Minibinder substitutions against a DUF6593 domain-containing protein

Target, a DUF6593 domain-containing protein from Agaricomycetes incertae sedis (possibly a single domain of it): MPQNESSKPPRQKLMLTTTSLRNVVLANKSDVIYYEVITPKWARDRTTISRLDPNTRQFDVIGEMKNDGDGKAEEVRLYGGAGVSAHRFLEGGLEPDTAGMKRAAFIGKDGKKYTWRANRRQLELVREDMSEDEPVAVYHREKRHAAMLRMSRHPYLEVDPAAMDTLDSLIVSFLLIERRRRDGRL

Starting minibinder, 68 residues: MTLEEGAKLVKSILSDESISYKTKRKAFDQIFDEILDDDDDDDDDDKNEILVYLYRLVSRYFANKRNQ

Modelled complex:
């Protein structure tokens, strides 16, 4: 159907300052997208996720995680709402599928189901109504094969425009699924 | 480059009005890369908290320059 082939917004590359999931910045190159994840040393039972509004220059706390004594997330709260167990917010992950990938899913702000697919080498997000061959987010912890020459050592999260309306939930769910992956629960 | 060396350099560049914003951005990218190249543990909470602070300073600087 020929019609306005307006440029899609480009995919966003969110650089992480480190691989830390407790104290890290996720931001694109222009800093229009900017998230802070903070877990103070004096209050390790809570991780706060904040987004910088580029117009007001104020941080909005978009999410909070309550952590147990082992640092695992017990509860998630979005936008100051009611707390939900982390397992209910991001459901699944116990049994690998036929391709050996474990899956855990959340409902985005847009009401669509998003599923993280994970193994030890890959972490990708698929949207229920899109092809599994076209993930809407991919986490690159390090590009060791290429980084030895001239690449940034920053890990990054690549996000497709199709997921940008639920970016806050995407970031929070990423923190949950990557913690599970590192803990060997995935 | 150590985190302390990098922090001092970032603050120095931020205050130097003779450096263009494009050159500042390139310099900050390089400084952060060199801090990460220094043999540091990702689980070092002290380092990571300081890095969040430095990234915030840089991000706010460029947002403020857009508004001038």

The site consisted of strands and neighbouring loops of the target. The binder's third helix lay against the strands, with its V52 resting on target N23, V24, V25 and E36. At the start of that helix, binder D45 and D46 formed salt bridges with target R22, R44 and K41, while the second helix reached target K29 and H154. All structures were computed, and every statement about binding comes from a prediction of the interface, not a measurement.

1. R25K, in the second helix, was predicted to be tolerated. The arginine had hydrogen-bonded to the backbone of target K29, which the lysine only grazed, and a backbone hydrogen bond from binder D43 to target R22 also disappeared. Neither bond seemed essential, but with nothing gained, the starting design remained the incumbent.

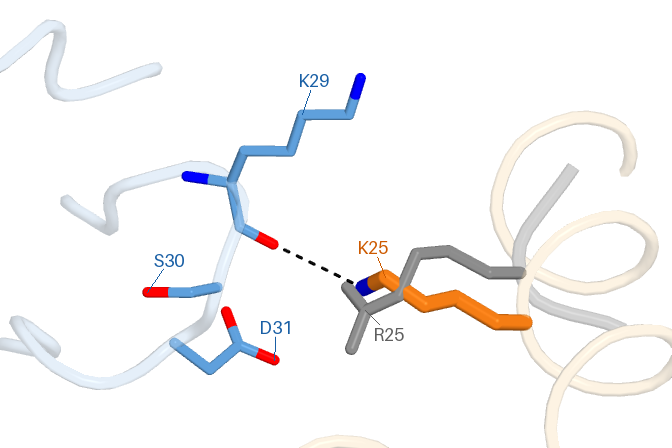
R25K near target K29, S30 and D31, with the old side chain gray, the new one orange and target residues blue. Only one of the repeated predictions is pictured each time, with dashes for its possible hydrogen bonds; a bond that most other predictions lack is treated as absent in the text.

2. Together, D42S and R56E were predicted to be damaging, and they were dropped. Binder D42, in a loop, had only brushed target T19 and S20. Binder R56, in the third helix, had a salt bridge with target E36, a backbone hydrogen bond with target Y34 and packing against target F59. The variant could not be placed reliably. Setting an acid opposite target E36 was the likelier cause, although neither substitution was tested alone.

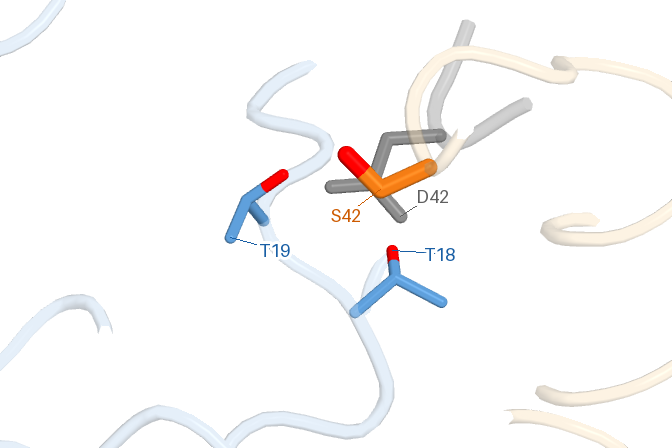
D42S near target T18 and T19, with the variant laid onto the earlier design's pose.

3. A63L, late in the third helix, was predicted to be advantageous. Alanine had scarcely reached target R57, whereas leucine settled against target L52. The added hydrophobic contact probably outweighed the loss of packing between binder Y55 and target V25. This variant became the incumbent.

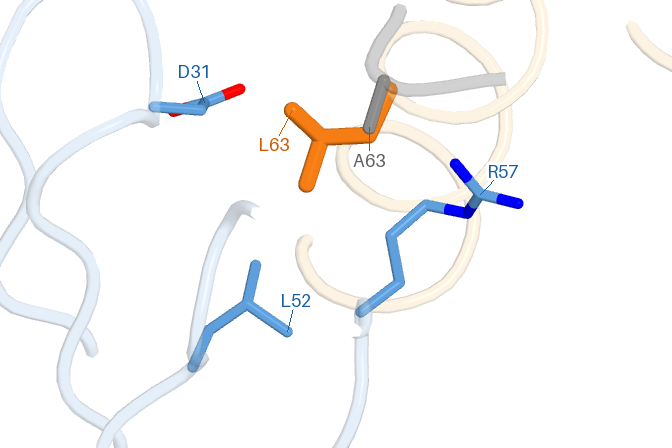
A63L with target D31, L52 and R57.

4. The loop substitution D39A was predicted to be tolerated. Neither side chain kept a lasting contact with the target, which suggested that this charge contributed little. The incumbent stayed as it was.

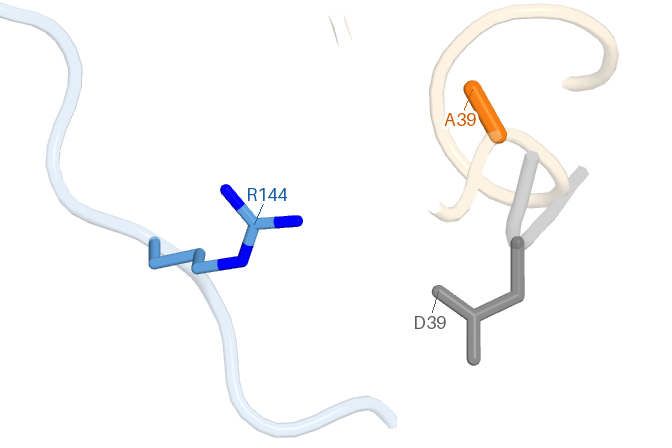
D39A shown with target R144.

5. For E49K, early in the third helix, the predicted effect was damaging. Glutamate had rested against target N23 and hydrogen-bonded to the backbone of target K41. The lysine variant had no dependable pose, so no new contacts could explain the result. Losing that hydrogen bond and adding positive charge beside a basic loop may have contributed. The substitution was discarded.

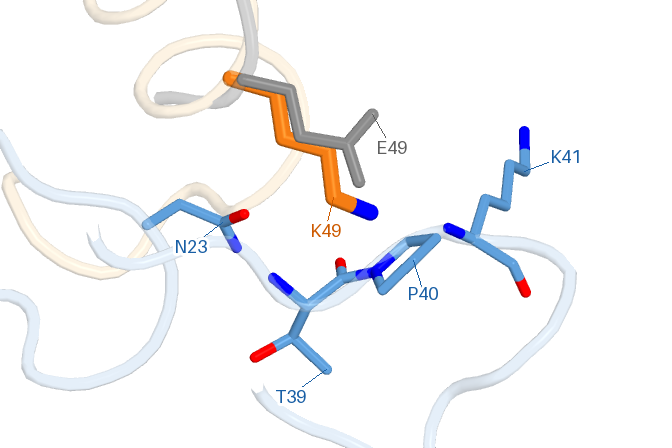
E49K with target N23, T39, P40 and K41.

6. E49R, at the same position, was predicted to be advantageous and entered the incumbent. Arginine kept the contact with target N23, lay against target K41 and hydrogen-bonded to the backbone of target T39. Binder N48 also gained a hydrogen bond to target T18. Positive charge alone therefore could not explain the previous step. Arginine's longer reach and flat guanidinium group, a good donor to backbone carbonyls, plausibly fitted this loop better.

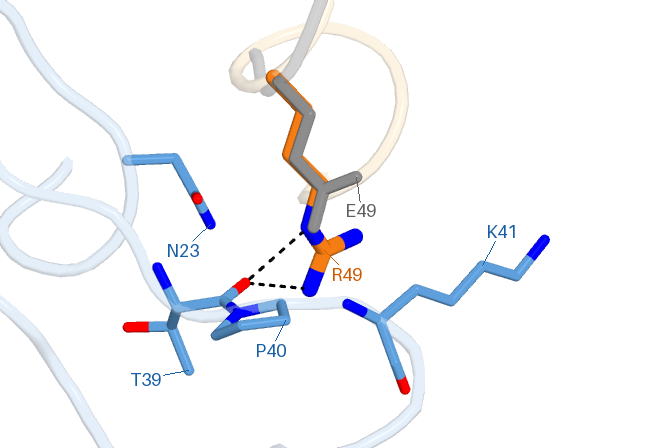
E49R with target N23, T39, P40 and K41.

7. The pair D37W and L51Y was predicted to be damaging. In the second helix, tryptophan lay against target R150 and R153 but gave up the aspartate's salt bridge to R153. In the third, tyrosine pressed on target T17 and T18, where leucine had only skimmed T18. Binder R56 gained packing with target E36, while binder D33 lost its hydrogen bond to target H154. The extra packing apparently did not repay the lost polar contacts, and neither substitution was kept.

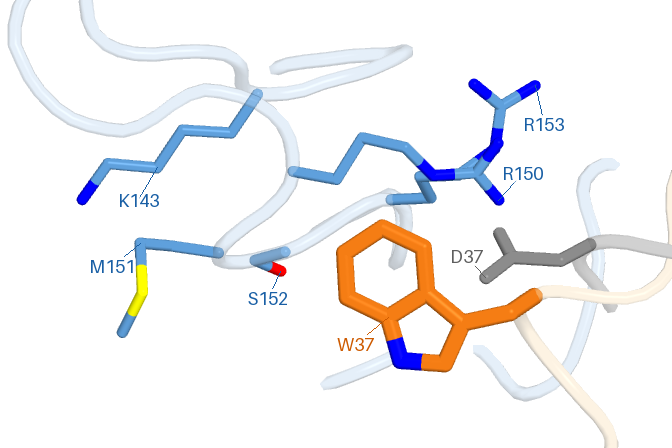
D37W with target K143, R150, M151, S152 and R153.

8. Y55H and N64D, both in the third helix, were jointly predicted to be advantageous. The tyrosine had touched target T17, V25 and Y34, of which the smaller histidine retained only T17. At binder position 64, a hydrogen bond with target R57 became a salt bridge. The charge pair was a plausible source of the gain, but this step did not separate the two substitutions. Both were carried forward.

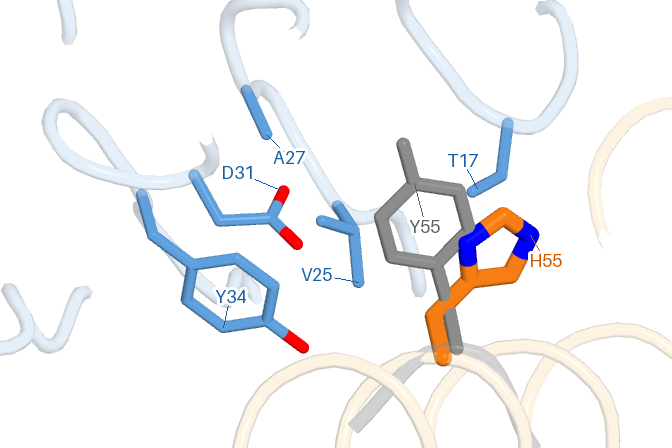
Y55H with target T17, V25, A27, D31 and Y34.

9. Combining D37Y with R49Y was predicted to be severely damaging. Binder position 37 traded a marginal contact with target R153 for an equally faint one with target E142. At binder position 49, tyrosine met target N23, I38 and W42 but lost arginine's packing on P40 and K41 and its bond to the T39 backbone. Binder L36 also shifted from target H154 to T18, hinting at an altered fit. Relieving the like-charge encounter between binder R49 and target R44 evidently did not compensate. Either substitution could have been responsible, and the incumbent stood.

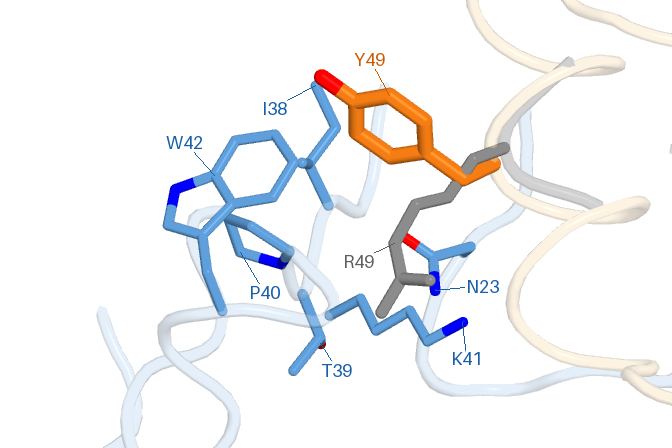
R49Y with target N23, I38, T39, P40, K41 and W42.

10. S59P, within the third helix, was predicted to be highly damaging and was rejected. Serine had rested on target Y34. Proline touched target D31, Y34 and L52, and binder H55 gained a backbone hydrogen bond with target Y34, so the contacts did not explain the decline. Proline lacks the amide hydrogen needed for helical hydrogen bonding and probably distorted the main binding helix.

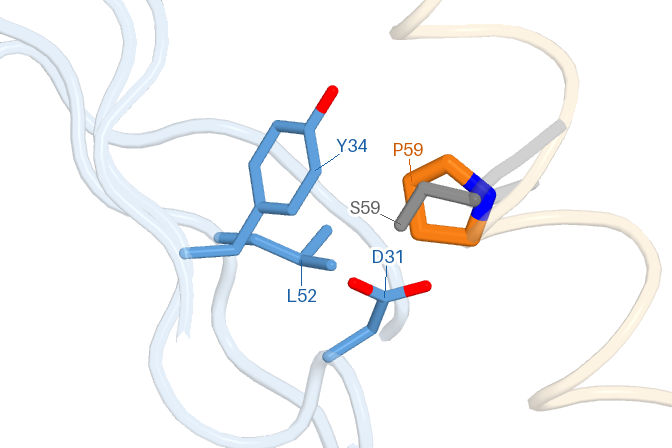
S59P with target D31, Y34 and L52.

11. Y53K and F62I, made together in the third helix, were predicted to be advantageous, and both joined the incumbent. Binder position 53 had no persistent target contact before or after. Isoleucine at position 62 just grazed target S30 and D31, where phenylalanine had held no stable contact. Binder R60 lost a hydrogen bond to the backbone of target R57. These changes did not account for the gain, which may have arisen within the binder itself.

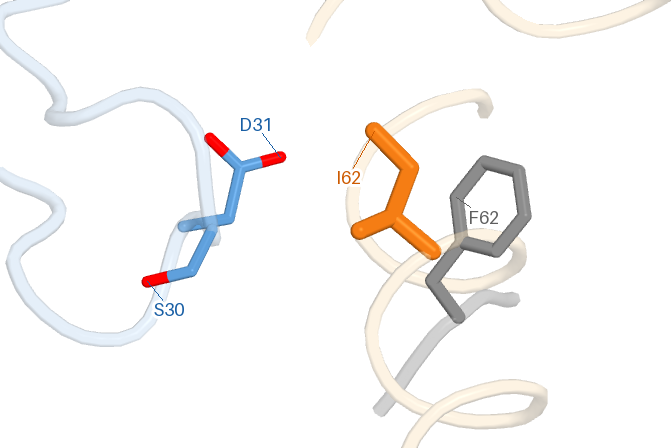
F62I with target S30 and D31.

12. L63I with R66A was predicted to be severely damaging. Binder L63 had sat against target D31 and L52, and binder R66 against target S30 and V32. With both replaced, no reliable pose emerged. Isoleucine branches close to the backbone and suits helices less well than leucine, while alanine lacks arginine's reach, so either could have loosened this end of the third helix. Neither was retained.

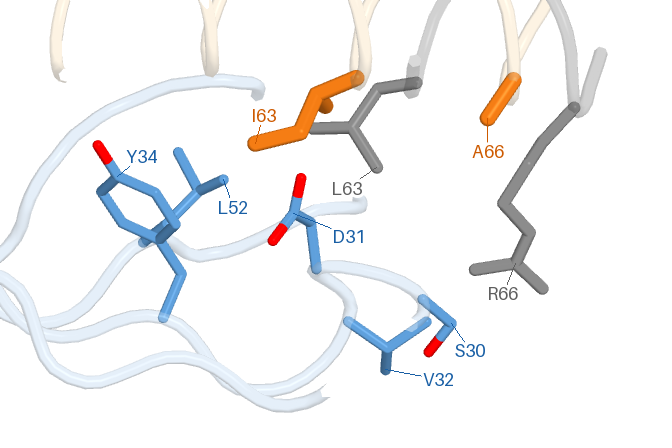
L63I and R66A with target S30, D31, V32, Y34 and L52.

13. R49K was predicted to be damaging, leaving arginine in the incumbent. Lysine preserved the charge, the contacts with target N23 and P40, and the hydrogen bond to the target T39 backbone. It no longer lay against target K41, though binder L51 picked up a contact with target T17. Read alongside steps 5 and 6, this suggested that arginine's shape mattered more than its charge.

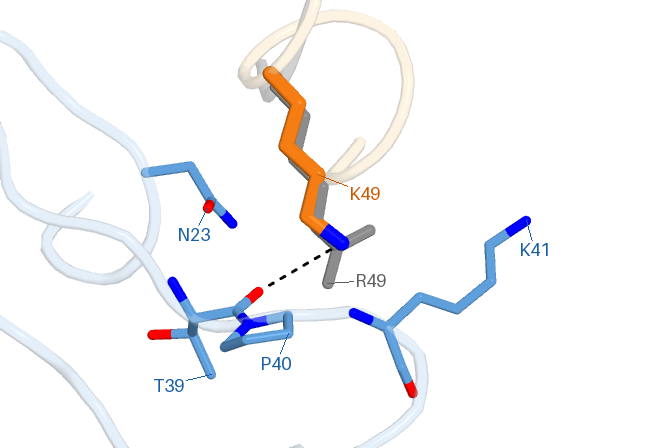
R49K with target N23, T39, P40 and K41.

14. For S59P paired with R66A, the predicted effect was highly damaging. Binder S59 by now hydrogen-bonded to target D31, and proline gave up that bond while adding contact with target L52. Alanine lost the arginine's hold on target S30 and V32. Elsewhere, binder R25 exchanged its bond to target K29 for a salt bridge with target D31, and binder L36 left target H154. New contacts from binder H55 to target Y34 and from binder N67 to target R57 did not rescue the variant, which was dropped.

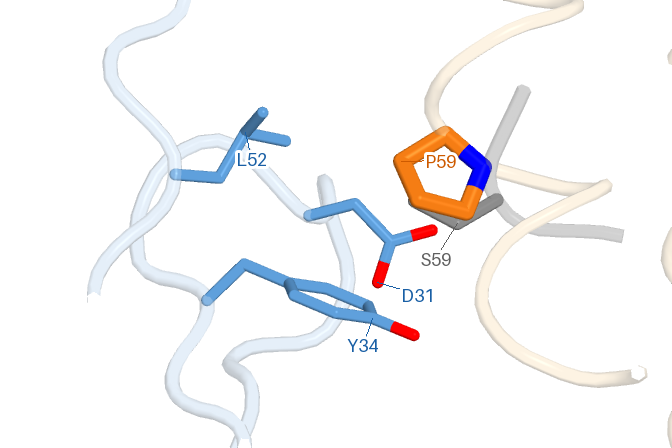
S59P from the paired substitution, with target D31, Y34 and L52.

15. S59P alone, on the same incumbent, was predicted to be severely damaging and was not adopted. Proline again reached target L52 and lost the hydrogen bond to target D31. Binder H55 gained its backbone bond with target Y34, while binder R49 slipped off target P40. Proline thus caused a large decline without R66A, consistent with a disturbed helix.

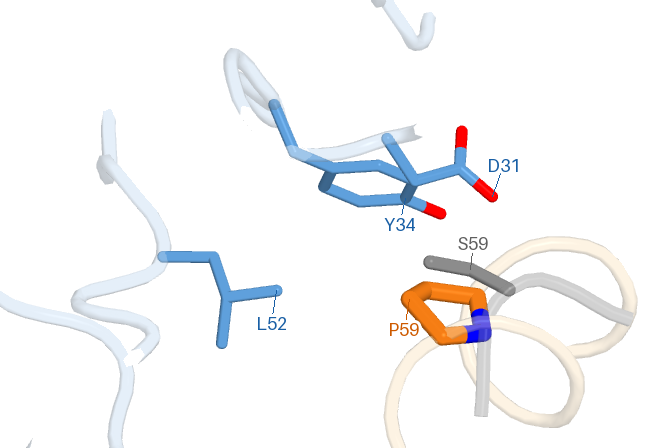
S59P alone, with target D31, Y34 and L52.

The best design was the incumbent from step 11, carrying E49R, Y53K, Y55H, F62I, A63L and N64D. Its interface was modelled with confidence and was predicted to be far better than that of the start.

Final sequence: MTLEEGAKLVKSILSDESISYKTKRKAFDQIFDEILDDDDDDDDDDKNRILVKLHRLVSRYILDKRNQ

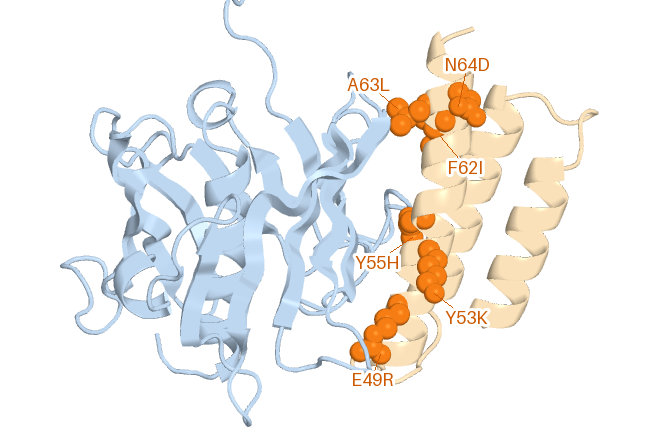
The final complex, with the target pale blue, the binder pale orange and side chains that differ from the start as orange spheres.

The predictions favored an unbroken third helix across the target's strands. The clearest preferences, each isolated by a single substitution, were arginine at binder position 49, against target N23 and the T39–K41 loop, and leucine at 63, against target L52. Between them, the favored binder kept a small hydrophobic residue at 52 (never varied), arginine at 56 opposite target E36, and serine at 59 beside target D31 and Y34.

Around this core, acids at binder positions 37, 45, 46 and 64 paired with target R153, R22, K41 and R57, respectively. Binder D33 hydrogen-bonded to target S152 and H154, and binder R66 covered target S30 and V32, although none of these outer positions was tested alone. In the binder, the predictions disfavored proline at 59 and lysine at 49. They also disfavored the paired substitutions that reversed the charge at 56, put aromatic residues at 37 and at 49 or 51, or replaced L63 and R66 together.